# Side-chain swaps in a minibinder against an ArsR family regulator

The target is an ArsR family transcriptional regulator from Nitrososphaerota.

Target sequence: MYVGNILAILDKKKSKENINDVYETVYVATHPTRLNILIRLESGKVYASKLEEMINVDRKIISFHLSKLEKAGLVASEYGLMTSKTRPMAVRYYSLTTEGEKMVKKLKSILSD

Starting binder: MPKPKALKLGESATYKVKSNDEARRFRQAALRVARENGARGYLVFRHDDDGTLTVKYIDDAEMDRVAASKDPKQLVLPL

Predicted complex (target, then binder):
């Protein structure tokens, strides 16, 4: 009877899909520019043009990397009004998710030794 | 994460959050609750270093005063 064989196949497929999800997230997080972004976000939320300045890359490059980080669940964004200027402006703030914080801690642990 | 309540115009409430991610999630939940209850205007959040998160529901009239503020811990989210 092949019922047990079918269940074993489904378990292997499920396990393979979990490994691929982890691989993709680590791949996203270990790109030099994206890792730099993650480290800068440890201090709190930052709007996109400030990250552009801090990391010294142009807007298209920073937007591409932030999109990859957000899709991977490592970074989240929210729109708000920047009130520290003379005129309120709508800006997109970025911050680490819980998963992003965990990833940065793990990667820094690897690099520290 | 604490559950946000529906605020009346001008009302403030204070909550505790454990992380920046929890604060962000709370802010999004607070917007949802306010919108579901027919609120128009803005929610103003202040997240202090001790984990205190204060929210206030304001209208356009008060927004001019809030926009003149240069408080770096303040975040204004439109409804």
């Amino acid at each position: 009877m092949y019922v047990g064989n079918i269940l074993a196949i489904l378990d292997k497929k499920k396990s393979k899909e979990n490994i691929n999800d982890v691989y993709e997230t680590v791949y996203v997080a270990t790109h030099p520019t994206r890792l730099n972004i993650l480290i800068r976000l440890e201090s709190g939320k930052v709007y996109a043009s400030k990250l552009e300045e801090m990391i010294n890359v142009d807007r298209k490059i920073i937007s591409f990397h932030l999109s990859k980080l957000e899709k991977a669940g490592l970074v989240a964004s929210e729109y708000g009004l920047m009130t520290s200027k003379t005129r309120p402006m709508a800006v997109r703030y970025y911050s680490l998710t819980t998963e992003g914080e965990k990833m940065v801690k793990k990667l820094k642990s690897i690099l520290s030794d | 994460m604490p559950k946000p309540k529906a605020l009346k115009l001008g009302e403030s409430a204070t909550y505790k959050v454990k992380s920046n991610d929890e604060a962000r999630r709370f802010r999004q939940a607070a917007l949802r609750v306010a919108r579901e209850n027919g609120a128009r205007g803005y929610l103003v959040f202040r997240h202090d270093d001790d984990g205190t998160l204060t929210v206030k529901y304001i209208d356009d009239a008060e927004m001019d005063r809030v926009a003149a503020s240069k408080d770096p811990k303040q975040l204004v989210l439109p409804l």

All structures and effects on binding described here are computed rather than measured, and reflect how a structure prediction model judges the interface.

## The second helix

The first step, Ala67Ser in the binder's second helix, ranks lower than the starting design. Ala67 only grazes the target's Thr83 and Pro88, and with serine the model cannot place the binder reliably. So faint a contact offers little explanation, and the alanine stays.

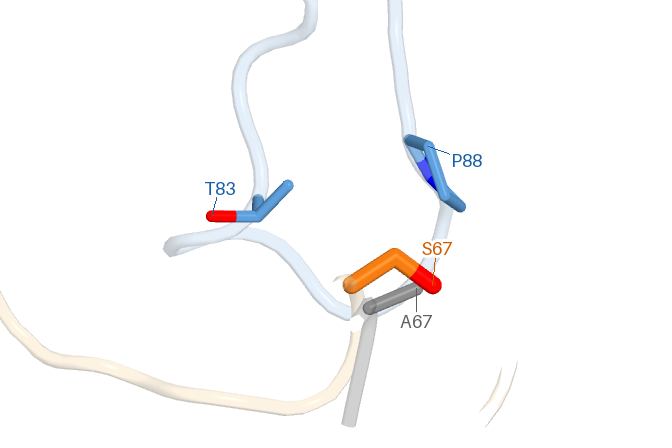
Ala67Ser laid onto the earlier pose beside the target's Thr83 and Pro88, with the old side chain gray, the new one orange and target residues blue. In every panel, a dashed line is a polar contact in that particular model; some don't hold up in repeat predictions, and the text doesn't count them.

Asp64Lys, in the same helix, is predicted to boost binding greatly. Neither side chain keeps steady contact with the target, yet hydrogen bonds appear elsewhere: from the binder's Asn20 to the backbone of target Leu96, from its Arg24 to target Ser95, and from the backbone of its Gln74 to target Lys45. The charge reversal presumably acts indirectly, perhaps by favoring a slightly different fit. This becomes the best design so far.

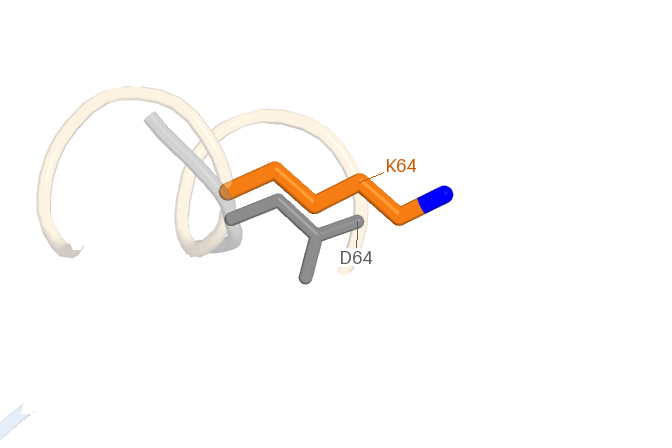
Asp64Lys, with the old binder laid onto the new pose and no target residue near enough to draw.

## The first helix and its surroundings

With Arg27Val, the design is predicted to bind far worse. The binder's Arg27 lies against the target's Glu78 and forms a salt bridge with it. Valine is short and uncharged, and no reliable pose emerges, which suggests that this charge pair helps to locate the helix. Arg27 is retained.

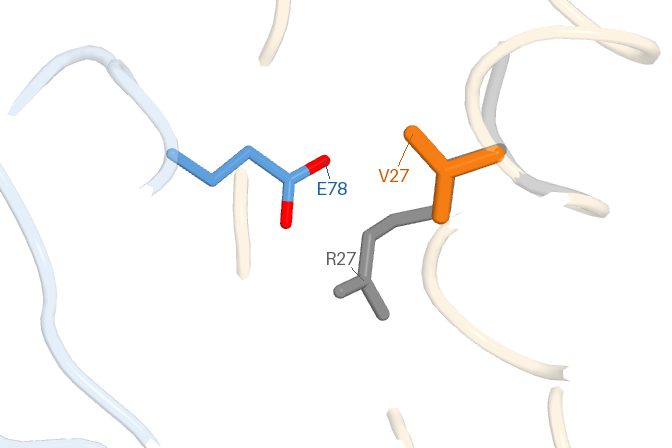
Arg27Val laid onto the earlier pose, beside the target's Glu78.

Arg24Val, a turn earlier, ranks far lower than the best design so far and is set aside. The arginine rests on the target's Ala76 and hydrogen-bonds to its Ser95, whereas valine only leans on Glu78. The binder's Asn20 picks up the bond to Ser95 and its Asp21 settles against target Thr98, but Asn20 loses target Glu101. Farther away, the binder's Gln74 and Leu75 let go of target Lys45 and Glu78, respectively. The arginine thus seems to help position much of the interface.

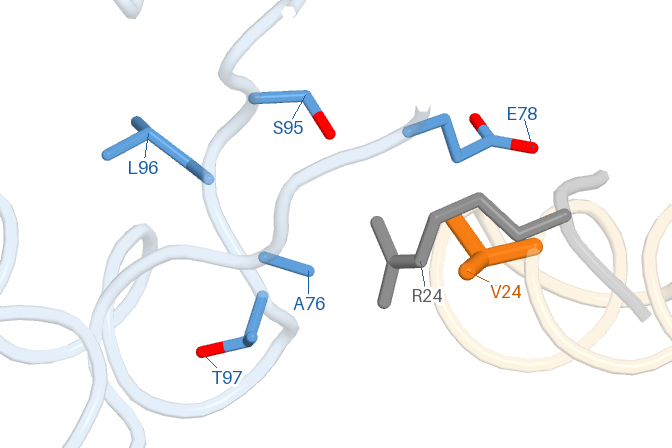
Arg24Val among the target's Ala76, Glu78 and Ser95.

Arg24Lys is predicted to diminish binding sharply. Although lysine preserves the positive charge, the model finds no dependable pose, and the swap is dropped. Charge alone is evidently insufficient. Arginine's longer reach and flat guanidinium group may be what allows it to cover the target's Ala76 while bonding to Ser95.

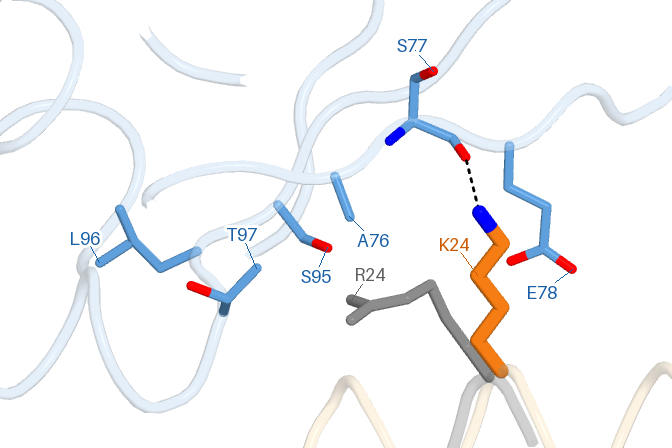
Arg24Lys near the target's Ala76, Glu78 and Ser95.

Val44Asn, in the binder's second strand, is predicted to bind better. Neither residue touches the target consistently, so the contacts do not explain the gain. Asn44 joins Lys64 in the best design so far.

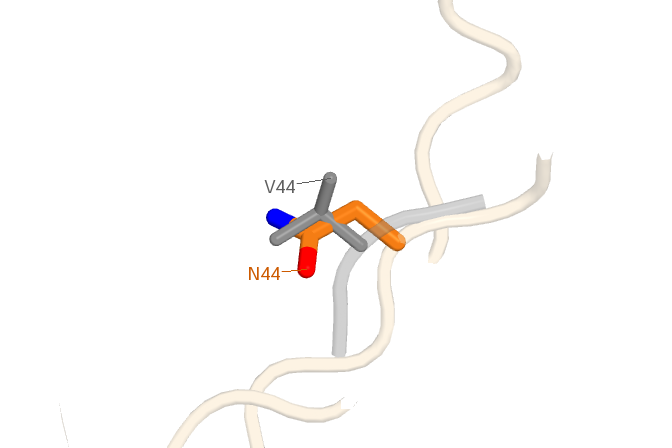
Val44Asn, with no target residue close enough to show.

Asp21Asn, in the first helix, ranks much lower. The binder's aspartate sits against the target's Thr97 and hydrogen-bonds to both the backbone and the side chain of Thr98. Asparagine is nearly the same shape, but leaves the complex without a reliable pose. Thr98 lies at the start of a target helix, where free backbone NH groups suit a negatively charged acceptor, and a neutral amide is probably a poor substitute. Asp21 stays.

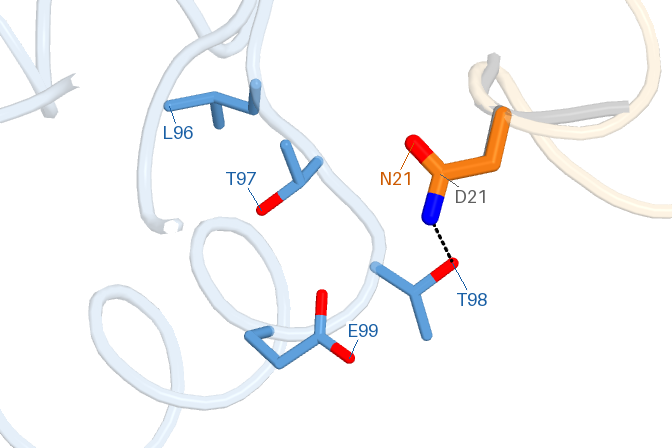
Asp21Asn beside the target's Leu96, Thr97, Thr98 and Glu99.

For Ser19Pro, in the loop leading into this helix, the prediction is much weaker binding. Serine brushes the target's Thr98, while proline lightly meets its Glu42, Ser43, Gly44 and Glu101. The binder's Asn20 trades its bond to target Glu101 for bonds to the backbone of Leu41 and Glu42, and comes to rest on Leu96. Binder Asp21 loses the backbone of target Thr98, and binder Arg27 no longer lies against target Glu78. Proline's rigid ring may shift the start of the helix away from its preferred partners. The serine is kept.

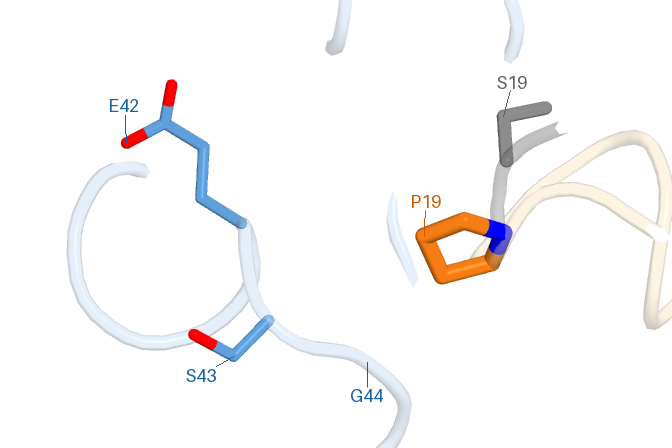
Ser19Pro, with the old binder laid onto the new pose near the target's Glu42, Ser43 and Gly44.

Arg24Ser is predicted to bind far worse and is discarded. Serine can form hydrogen bonds, but appears too short to reach the target's Ser95 or cover its Ala76, and makes only glancing contact with Glu78.

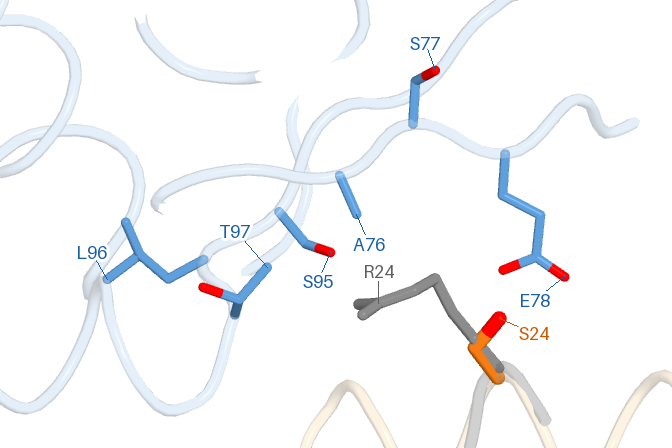
Arg24Ser facing the target's Ala76, Glu78 and Ser95.

## Contacts around the target's Thr83, Lys45 and Glu78

Ala67Ser, now made in a binder carrying Val44Asn+Asp64Lys, is predicted to boost binding. In this background, Ala67 already rests on the target's Met82 and shares a backbone-to-backbone hydrogen bond with its Thr83. Serine preserves both and adds a side-chain hydrogen bond to Thr83. The same swap ranked lower in the first step, when the position scarcely reached the target, so the hydroxyl seems useful only once the helix sits close to its partner. Ser67 is carried forward.

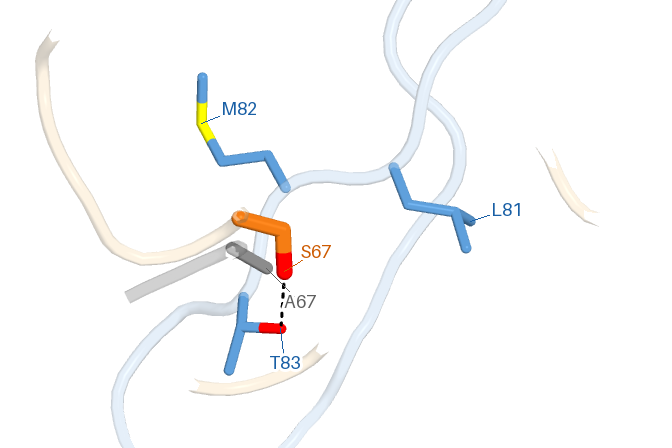
Ala67Ser against the target's Leu81, Met82 and Thr83.

Ser67Val ranks far below this new best design. Valine touches more of the target, spanning Leu81, Met82, Thr83 and Pro88, and still bonds to Thr83 through its backbone, but it lacks the hydroxyl. The binder's Gln28 gains a hydrogen bond to target Glu78, and its Lys70 meets target Thr83. However, binder Asn20 loses its bonds to target Leu96 and Glu101, and binder Arg24 comes off target Glu78. The branched side chain may tilt the binder at the expense of the first helix, and the serine remains.

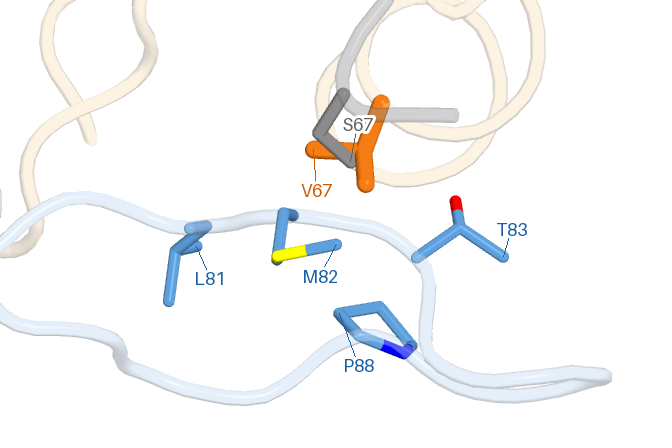
Ser67Val among the target's Leu81, Met82, Thr83 and Pro88.

Lys73Ala, in the loop after the binder's second helix, leaves predicted binding essentially unchanged. Both residues merely skim the target's Lys45, so this side chain appears to contribute little. The swap is not adopted.

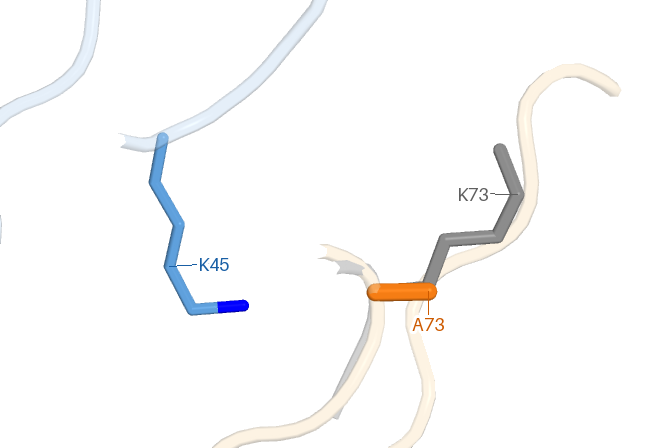
Lys73Ala next to the target's Lys45.

Arg24Met, back in the first helix, is predicted to diminish binding. Methionine maintains the arginine's contact with the target's Ala76 and Glu78, and the binder's Leu75 gains contact with target Gly80, but the hydrogen bond to Ser95 disappears. The penalty is milder than those for valine, lysine and serine in earlier backgrounds. A long, neutral chain may reproduce the arginine's packing while missing the benefit of its polar tip. Arg24 stays.

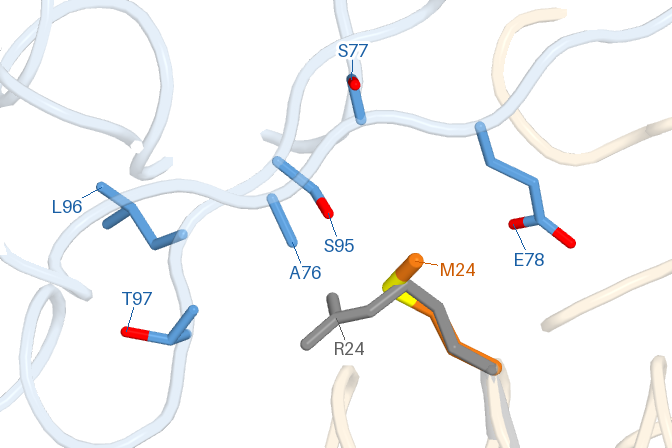
Arg24Met beside the target's Ala76, Glu78 and Ser95.

Ser67Lys ranks much lower than the best design so far, and the model cannot settle on a pose. Serine fits closely against the target's Met82 and Thr83, where a long, charged side chain probably has too little room. Together with the valine result, this points to a site suited to small residues, and Ser67 is retained.

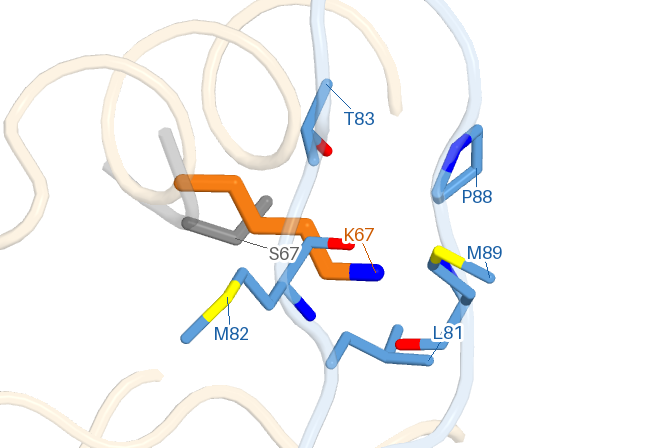
Ser67Lys laid onto the earlier pose, near the target's Leu81, Met82, Thr83 and Pro88.

With Leu77Lys, in the binder's fourth strand, the ranking is about the same. Leucine hardly touches the target's Glu78, Tyr79 and Gly80, whereas lysine lies against Glu78, forms a salt bridge with it and hydrogen-bonds to the backbone of Tyr79. The cost of ordering and desolvating a flexible lysine may offset these new contacts. Leu77 is kept.

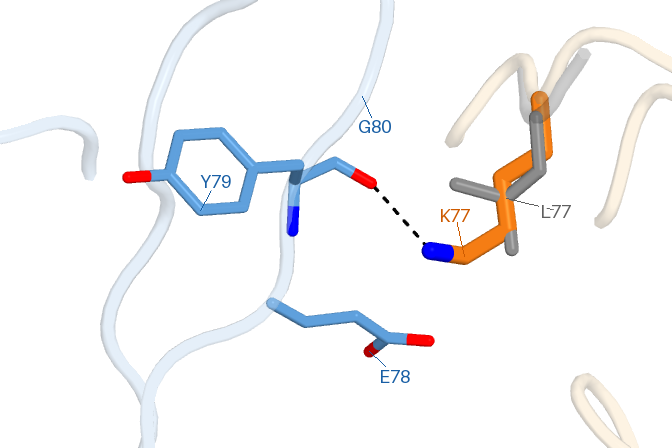
Leu77Lys alongside the target's Glu78, Tyr79 and Gly80.

Asp71Ser, in the loop before that strand, is predicted to bind worse. Both side chains make only marginal contact with the target's Lys45. A loose attraction between opposite charges may be lost, although the contacts do not establish this. The aspartate stays.

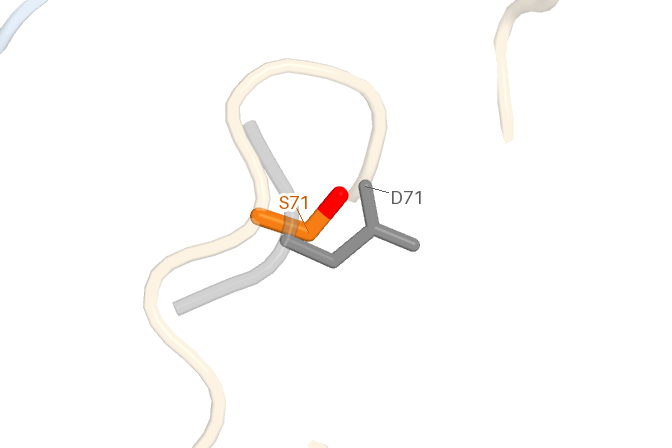
Asp71Ser, with no target residue within drawing range.

## The interface as a whole

The best design overall carries Val44Asn+Asp64Lys+Ala67Ser. It has a confidently modelled interface and is predicted to bind far better than the starting design.

Final binder: MPKPKALKLGESATYKVKSNDEARRFRQAALRVARENGARGYLNFRHDDDGTLTVKYIDDAEMKRVSASKDPKQLVLPL

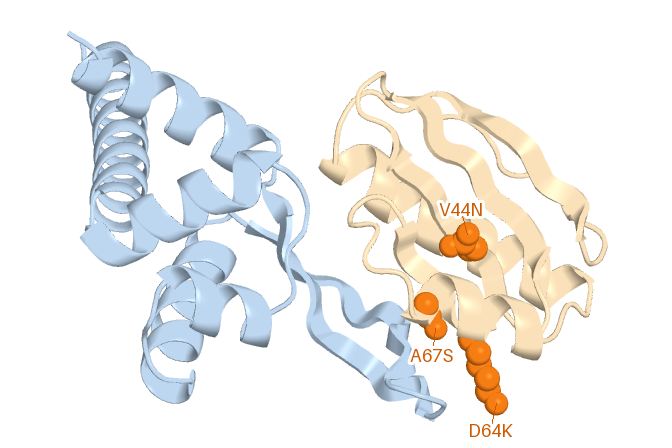
The final complex, with the target pale blue, the binder pale orange and the side chains that differ from the start shown as orange spheres.

The predictions favor a precisely placed set of polar side chains on the binder's first helix. Position 21 calls for aspartate against the target's Thr98, position 24 for arginine spanning its Ala76, Glu78 and Ser95, and position 27 for arginine paired with its Glu78. The binder's Asn20 adds hydrogen bonds to target Leu96 and Glu101.

Across the interface, a small hydroxyl-bearing residue is favored at binder position 67, provided it sits close to the target's Thr83. The binder's Tyr42, Met63, Val76 and Pro78 gather around target Leu81, with Val76 also pairing backbone to backbone. Binder Leu75 rests on target Lys45, Glu78 and Tyr93, while the backbones of binder Pro72 and Gln74 bond to that Lys45. No swap tests these contacts directly. Outside the steady contacts, the predictions prefer Lys64, Asn44 and Asp71 in the binder, and are indifferent to the swaps tried at 73 and 77.

They disfavor proline at binder position 19, larger side chains at 67 and a short, uncharged one at 27, as well as seemingly conservative replacements at 21 and 24. Extra contacts alone do not secure better predicted binding, particularly when the first helix loses its hydrogen bonds in exchange.